# Shaping a nanobody against a DUF1844 protein

Our target is a DUF1844 domain-containing protein from a candidate division NC10 bacterium, possibly just one domain of it. The site combines helical surfaces, where leucines lie among polar side chains, with an adjoining loop.

Target sequence: MPEEPKGGGGTEQAGEAGPADFSQFVLMLASAALIHLGALADPTGRGIEQDPEQARRTIDILTLLQAKTAGNLSPDEAALLERLLHDLRMRYLKAIGHLKGTPP

Starting nanobody: QVQLQESGGGLVQAGGSLRLSCAVSGSISGVVIVGWYRQAPGKQREFVASILNGVNTFYRDSVKGRFTISRDNAKNTVYLQMNSLKPEDTAVYYCNAHELVLEGGLTVKEYWGQGTQVTVSS

Structure prediction before any mutation:
Amino acid sequence: MPEEPKGGGGTEQAGEAGPADFSQFVLMLASAALIHLGALADPTGRGIEQDPEQARRTIDILTLLQAKTAGNLSPDEAALLERLLHDLRMRYLKAIGHLKGTPP
Amino acid sequence: QVQLQESGGGLVQAGGSLRLSCAVSGSISGVVIVGWYRQAPGKQREFVASILNGVNTFYRDSVKGRFTISRDNAKNTVYLQMNSLKPEDTAVYYCNAHELVLEGGLTVKEYWGQGTQVTVSS
Repeated sequence: MPEEPKGGGGTEQAGEAGPADFSQFVLMLASAALIHLGALADPTGRGIEQDPEQARRTIDILTLLQAKTAGNLSPDEAALLERLLHDLRMRYLKAIGHLKGTPP
Repeated sequence: QVQLQESGGGLVQAGGSLRLSCAVSGSISGVVIVGWYRQAPGKQREFVASILNGVNTFYRDSVKGRFTISRDNAKNTVYLQMNSLKPEDTAVYYCNAHELVLEGGLTVKEYWGQGTQVTVSS
């Protein structure tokens, strides 16, 4: 006698179903780039190897996302994505060769 | 603000199992890493397991294959399923989280829970 879940007929799960709204989705992508740039703590707690080229690929994905969503973002979403890309690009440039005093 | 609350610790016989829970509350949308660390008496805190973006999992070698970390997004809870427990797994287990915060610029904030005791008897 497994009680069938009373689905409530046509109950929409807007926002509730999504693990994240758009802003949270872009922050999740940013986390991957930050790990490859050494700016987010190593998820193993130790010794992550930085990989700026993988960070670059993730930044390129976010750039593509910005282009494909143009005209469909709220002002807050557009501002977030724009500022996030700026911060990630600056961190990338620092990592690949504009990094003054890169530790040995 | 992010708040972490651990539960599920206790006393278990060697070979047994426990499931730890870390309930993540507050402004959770920017939390990208949740993990577990442990500290035995007289030892330094050590990494146990972590989950990145609810997807990628990482484990300390000594627990790999015995412990499983997972996330339930609906409950905003991260679990550590601990199987085949050994006396050397005895420790206080701490939940840890990293949050991406974008206010003036992108920053990373780190949070710790208060810990839950796990004791594995011979």

Every structure and binding change we discuss is computed, and none is measured. Numbering is sequential along each chain, with no antibody scheme. Substitutions are always in the nanobody, and each mutant is built on, and compared with, the running best.

## Mutant 1

We begin with His98Val and Leu100Ile in CDR3, and the pair is computed to be strongly unfavorable. Originally, His98 rests on target Leu40 and Ala41, and Leu100 on target Leu34. The mutant has no reliable pose, so we can only suspect that these β-branched replacements fit badly.

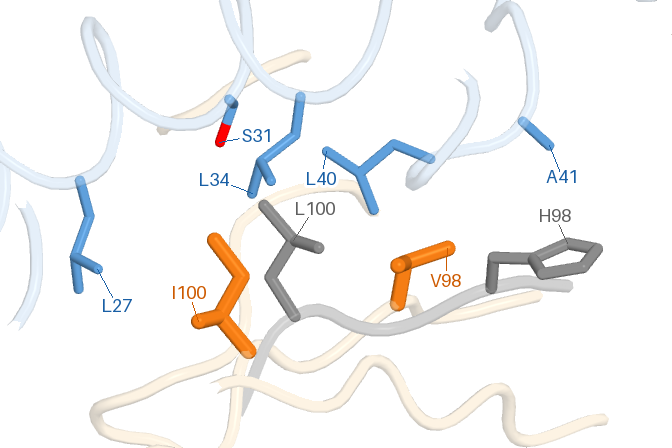
Leu100Ile and His98Val near target Leu34, Leu40 and Ala41, with old side chains gray, new ones orange and target residues blue. Throughout, dashed lines are the polar contacts of just the one model drawn; the description keeps to bonds found in a majority of the models.

## Mutant 2

Ser29Lys with Ile33Gln, both in CDR1, gives a better predicted binder. Ile33 lay against target Leu40; in a shifted pose, Gln33 hydrogen-bonds to the target's Ala41 backbone and packs against its Pro43. Position 29 loses its backbone bond to target Gln24. Glutamine's reach into the loop may explain the gain, though neither substitution is isolated. Both carry forward in the new running best.

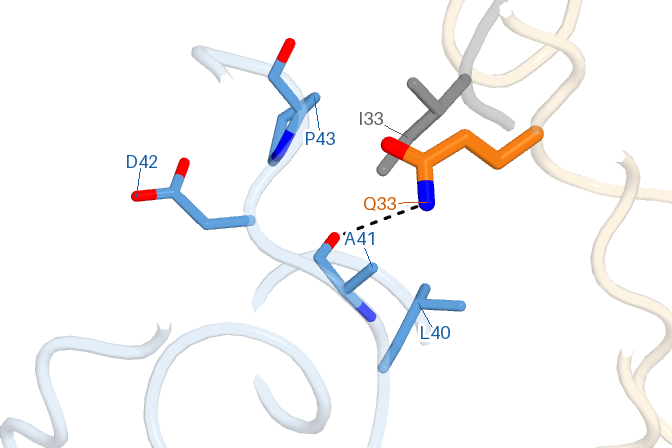
Ile33Gln beside target Leu40, Ala41 and Pro43.

## Mutant 3

Asn53Arg in CDR2 and Gly105Leu in CDR3 are predicted to be severely damaging together. Asn53 had touched target Met28 and hydrogen-bonded to target Ser31, while Gly105 only grazed target Asp87. No credible pose emerges, and either enlargement could be responsible.

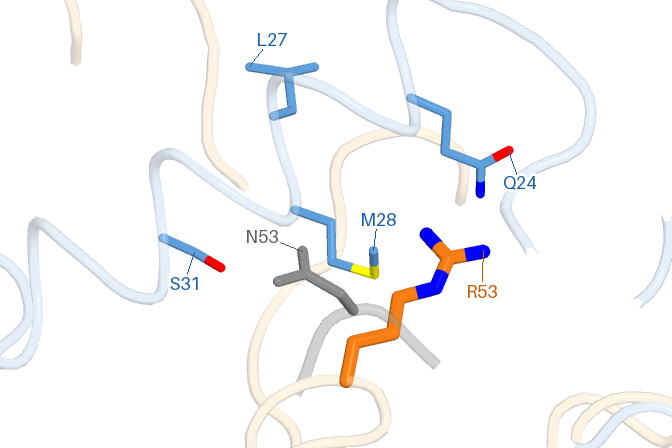
Asn53Arg near target Met28 and Ser31.

## Mutant 4

Next come Leu52Arg and Thr57Pro in CDR2, making a poorer predicted binder. Arg52 keeps leucine's contact with target Ile35 but loses target Pro43, and position 57 has no steady contact either way. The pose moves, and the binder's Ser50 and Asn53 lose their hydrogen bonds. A charge on this greasy patch, or proline's rigidity, may be the cause.

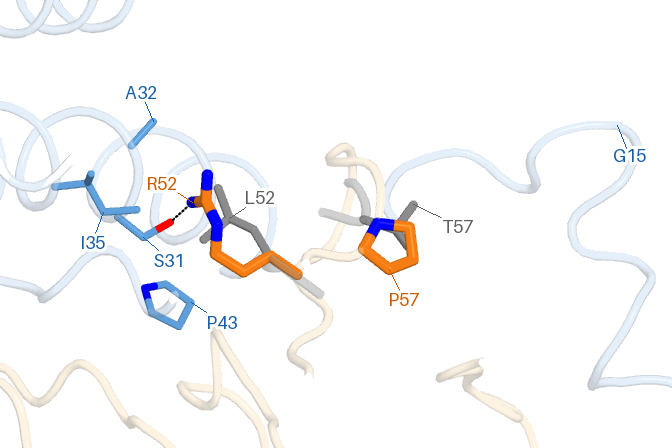
Leu52Arg and Thr57Pro, with target Ser31, Ile35 and Pro43.

## Mutant 5

Combining Gln33Arg and His98Tyr is computed to be unfavorable. Arg33 preserves the bond to the target's Ala41 backbone but leaves its Pro43, while Tyr98 sits on target Leu40 as histidine did. The binder's Val32 and Leu102 also lose packing. Keeping that hydrogen bond is apparently not enough.

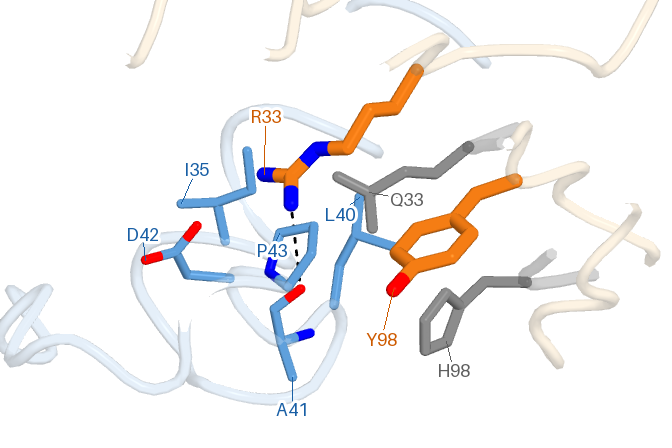
Gln33Arg and His98Tyr by target Leu40, Ala41 and Pro43.

## Mutant 6

With Gln33Val and Gly105His, we get a much poorer predicted binder. Valine cannot form glutamine's side-chain hydrogen bond and merely brushes target Leu40 and Pro43. His105, like glycine, hardly meets target Asp87. Short reach at 33 and lost flexibility at 105 are both plausible costs.

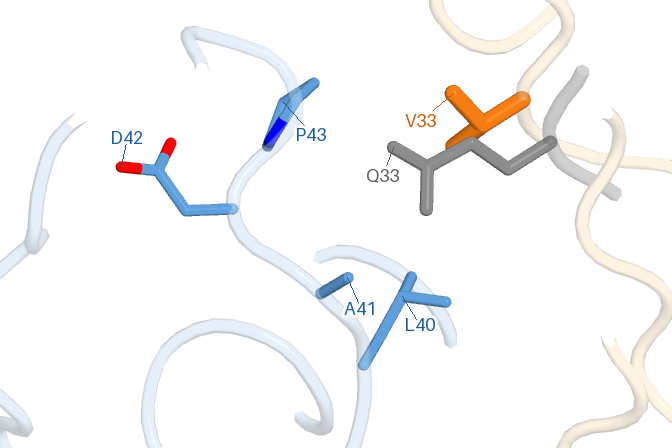
Gln33Val facing target Leu40, Ala41 and Pro43.

## Mutant 7

Gly105Ile plus Leu106Pro, in CDR3, is predicted to be highly damaging. Leu106 had nestled against target Leu34, Leu84, Asp87 and Leu88, its backbone bonding to target Asp87 and Arg91. In the shifted pose, proline, which has no backbone NH, retains only packing on Asp87, and Ile105 finds no steady partner. The pair seems to dislodge an anchor.

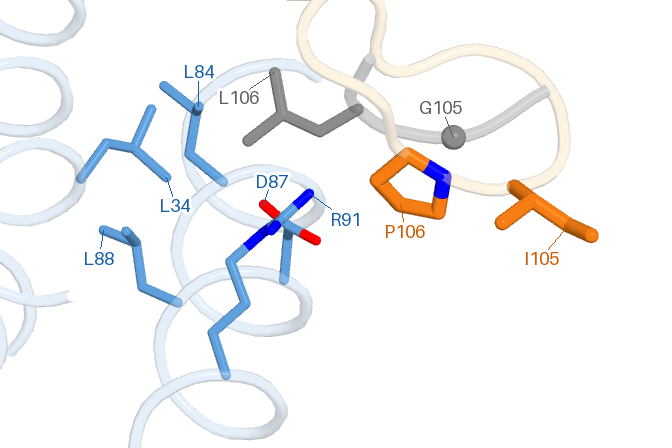
Leu106Pro and Gly105Ile near target Leu34, Leu84, Asp87 and Arg91.

## Mutant 8

Leu52Ile and Leu100Phe together are computed to be very unfavorable. Leu52 had covered target Ile35 and Pro43, and Leu100 target Leu27 and Leu34; now the complex cannot be placed with confidence. Both replacements are hydrophobic, which suggests that shape matters at one or both positions.

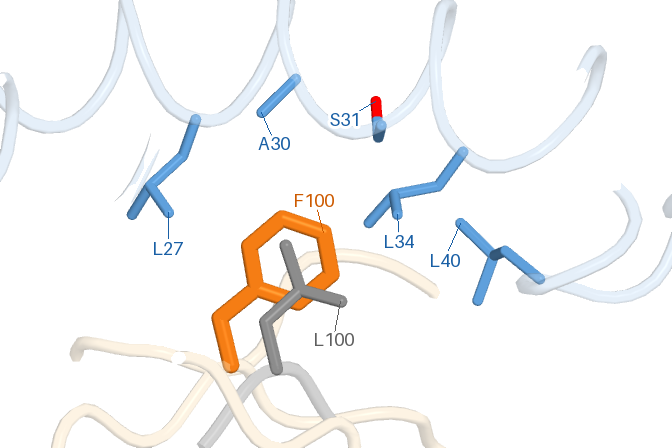
Leu100Phe near target Leu27 and Leu34.

## Mutant 9

Pairing Ile51Met in CDR2 with Leu106Tyr yields a far poorer predicted binder, with no dependable pose. Ile51 had no lasting target contact, so suspicion falls on tyrosine, perhaps too bulky for leucine's place among the target's helices. Still, Met51 could disturb the nanobody itself.

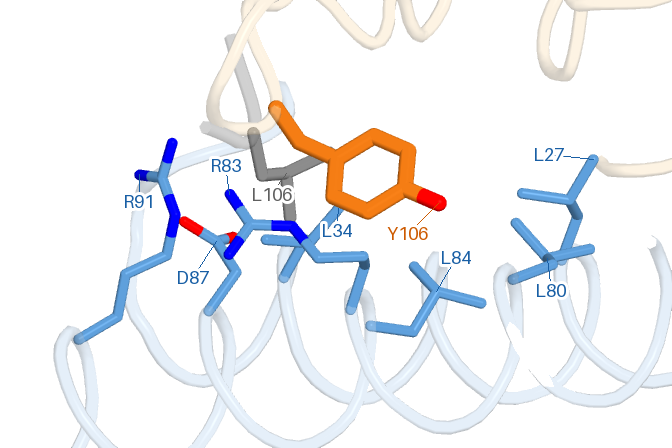
Leu106Tyr with target Leu34, Leu84, Asp87 and Arg91.

## Mutant 10

Gln33Met, with Phe58Tyr in CDR2, is predicted to be tolerated, leaving the running best in place. Methionine trades the hydrogen bond for packing along target Leu40, Ala41 and Pro43. Tyr58 keeps phenylalanine's contact with target Thr44 but lets go of Pro43. Packing at 33 may therefore substitute for the polar bond.

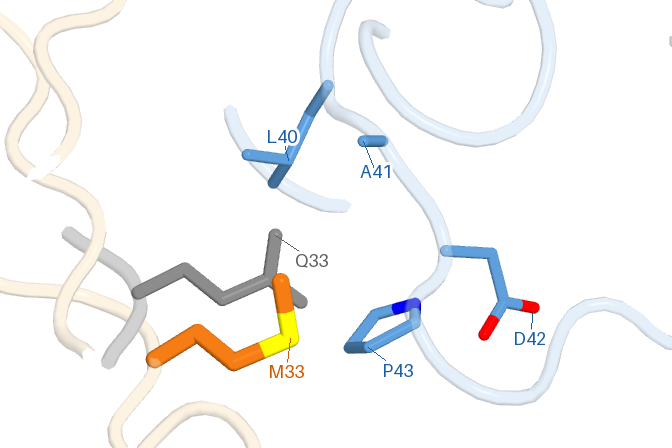
Gln33Met along target Leu40, Ala41 and Pro43.

## Mutant 11

Val55Ser in CDR2, together with Leu106Arg, is computed to be unfavorable. Position 55 gives up only a faint touch on target Gly15. Arginine might seem a natural partner for target Asp87, yet it holds none of leucine's contacts; the binder's Thr107 bonds to Asp87 instead. That probably cannot repay the lost hydrophobic packing.

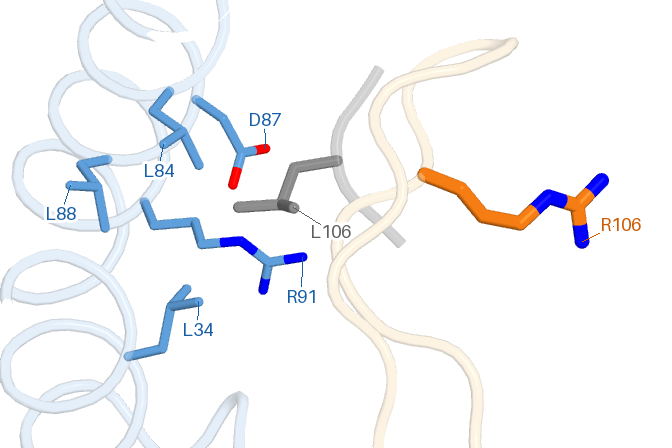
Leu106Arg near target Leu34, Leu84 and Asp87.

## Mutant 12

Phe58Thr and the CDR3 substitution Leu102Glu are predicted to do heavy damage, and no trustworthy pose remains. Phe58 had lain on target Pro43 and Thr44, and Leu102 on target Leu80, Arg83 and Leu84. Shrinking one hydrophobic side chain and charging the other could weaken both ends of the interface.

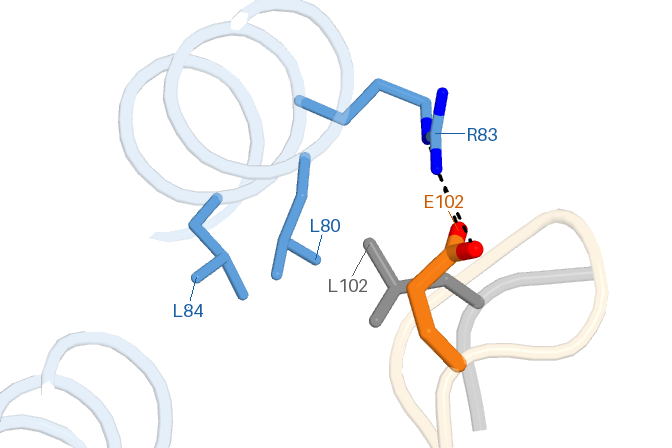
Leu102Glu beside target Leu80, Arg83 and Leu84.

## Mutant 13

Now take Leu106Lys and Val108Trp in CDR3: a much poorer predicted binder, whose placement is uncertain. Lysine brings charge where Leu106 met the target's leucines. Val108 only skimmed target Leu34, Ala39 and Leu40, and there may be too little room for tryptophan.

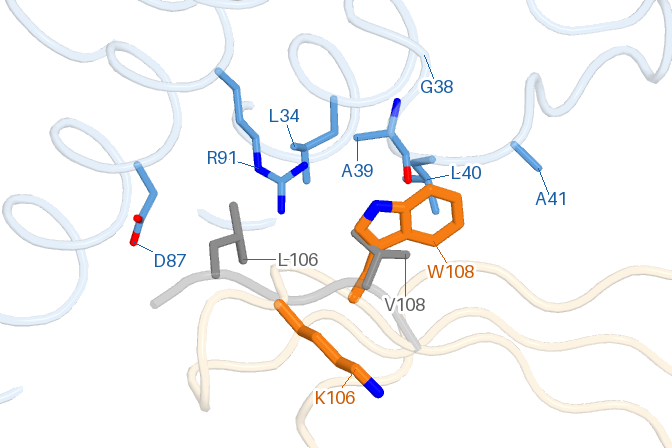
Leu106Lys and Val108Trp laid onto the earlier design's pose, near target Leu34, Leu40 and Asp87.

## Mutant 14

Gly105Ala with Leu106Ala is computed to be unfavorable. Ala105 loses glycine's light touch on target Asp87. Ala106 still meets Asp87, but the leucine contacts and backbone bonds are gone. A methyl group appears too small to do this anchor's work, although losing glycine may contribute.

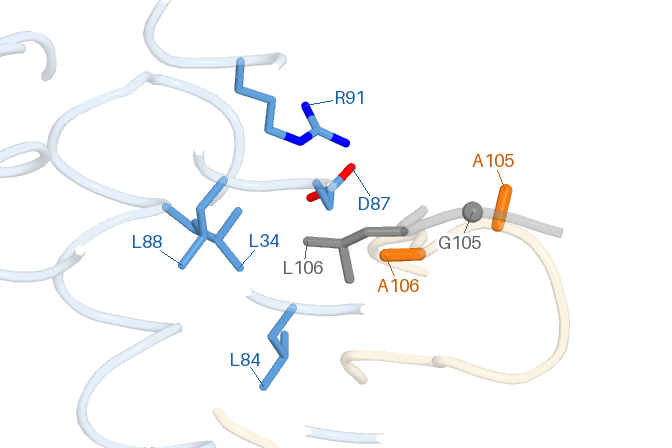
Leu106Ala and Gly105Ala by target Leu34, Leu84 and Asp87.

## Mutant 15

Val55Ile, with Glu103Met in CDR3, is predicted to be tolerated, and the running best stands. Position 55 swaps a glancing contact with target Gly15 for one with target Met28, and position 103 loses its slight contact with target Arg83. Both lie at the rim, which may explain why so little changes.

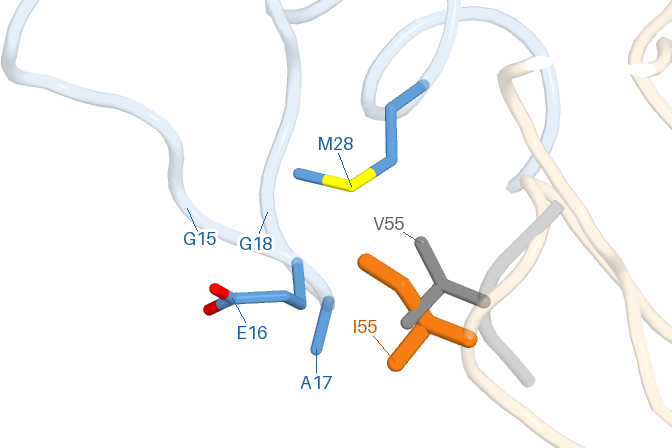
Val55Ile near target Gly15 and Met28.

## Mutant 16

Gly30Phe in CDR1 and Glu103Arg are predicted to be advantageous together. Glycine had no steady contact, whereas Phe30 packs against target Leu27. Arg103, like glutamate, scarcely touches target Arg83, and the binder's Leu102 loses its packing there. Added hydrophobic burial is the likelier explanation, though we cannot separate the substitutions. Both join the running best.

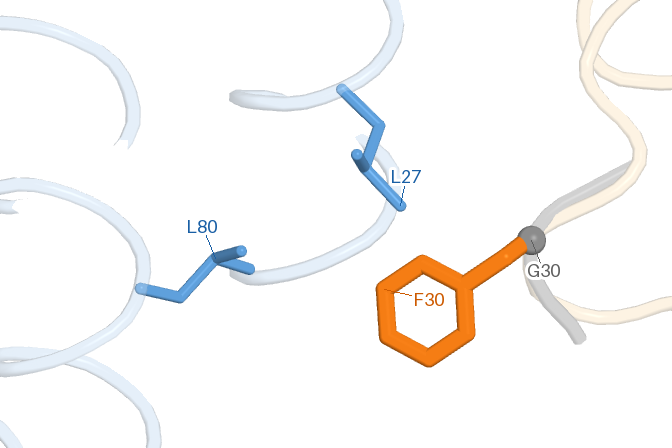
Gly30Phe with target Leu27 and Leu80.

## Mutant 17

Introducing Asn53Tyr, with Gly104Glu in CDR3, gives a poorer predicted binder. Tyrosine spreads over target Gln24, Leu27 and Met28 but forfeits asparagine's hydrogen bond to target Ser31. The binder's Lys29 also loses the backbone bond to Gln24 that it makes in the running best. Position 104 remains marginal to target Arg83.

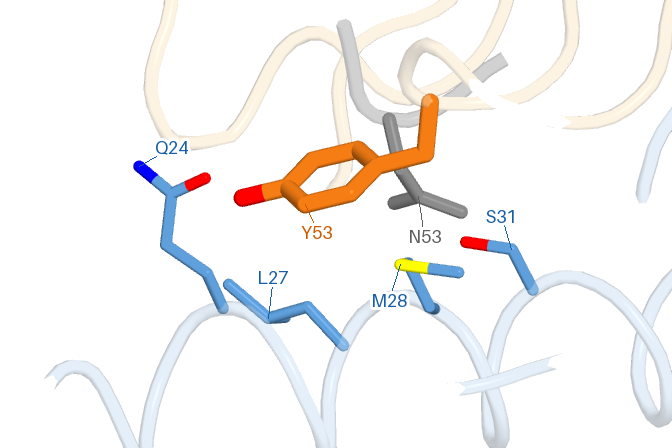
Asn53Tyr among target Gln24, Leu27, Met28 and Ser31.

## Mutant 18

Asn53Tyr returns, now with Leu102Val, and this pair is computed to be unfavorable. The pose shifts, and Val102 packs on target Leu80 and Arg83 without the backbone bond Leu102 made to Arg83. Again tyrosine gains packing while the bonds to target Ser31 and Gln24 disappear, suggesting that those bonds are worth more.

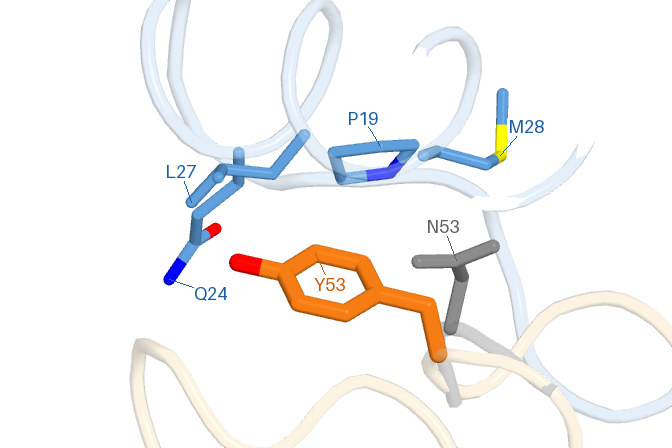
Asn53Tyr near target Gln24, Leu27 and Met28, with the old binder laid onto the new pose.

## Mutant 19

Ile28Leu in CDR1, combined with His98Tyr, is predicted to be advantageous, and both are kept. Position 28 has no steady target contact before or after, and Tyr98 covers target Leu40 and Ala41 just as histidine did. The contacts leave the gain unexplained. Since His98Tyr also appeared in mutant 5, its company seems to matter.

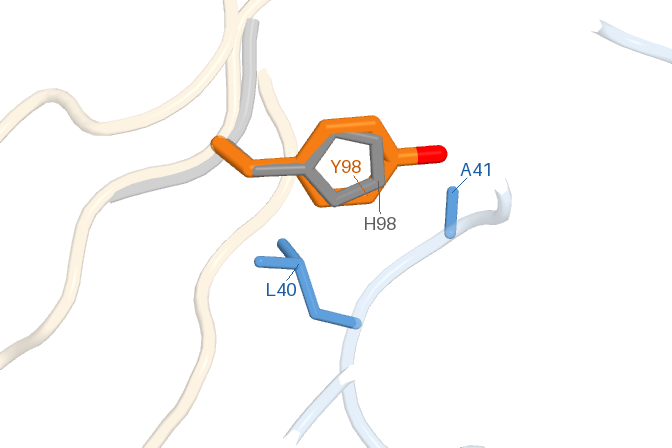
His98Tyr against target Leu40 and Ala41.

## What this target wants

Mutant 19 is the overall best, a far better predicted binder than the start, with a confidently modelled interface. It carries Ile28Leu, Ser29Lys, Gly30Phe, Ile33Gln, His98Tyr and Glu103Arg.

Final nanobody: QVQLQESGGGLVQAGGSLRLSCAVSGSLKFVVQVGWYRQAPGKQREFVASILNGVNTFYRDSVKGRFTISRDNAKNTVYLQMNSLKPEDTAVYYCNAYELVLRGGLTVKEYWGQGTQVTVSS

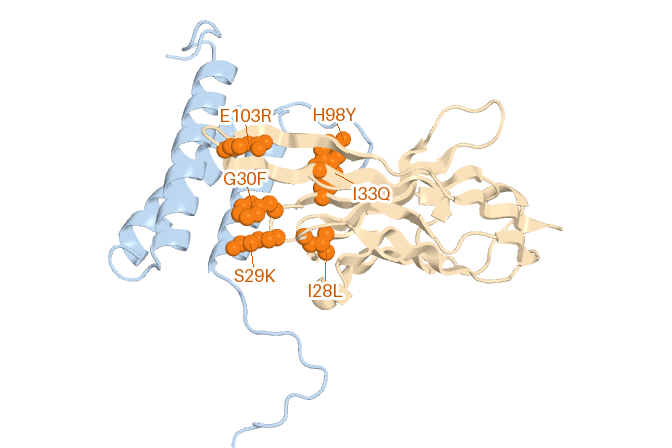
The final complex, with the target pale blue, the binder pale orange and side chains that differ from the start as orange spheres.

Because substitutions came in pairs, our preferences for single positions are inferences. On the target's helices, the predictions favor leucines at binder positions 52, 100, 102 and 106, facing target Ile35, Leu34 and Leu84. Leu106 also offers its backbone to target Asp87 and Arg91, beside a flexible Gly105. They favor Phe30 against target Leu27, and a small, polar Asn53 bonding to target Ser31.

Along the target's loop, they favor a long, uncharged side chain at binder position 33, glutamine or methionine, that reaches target Pro43. Rings suit binder positions 58 and 98, over target Thr44 and Leu40 respectively. The binder's unchanged Phe47 and Ser50 also hold this loop, and its Asp61 forms a salt bridge with target Arg46.

What the predictions advise against is charging, shrinking or reshaping those four leucines, replacing Gly105, or trading Asn53's hydrogen bond for bulk.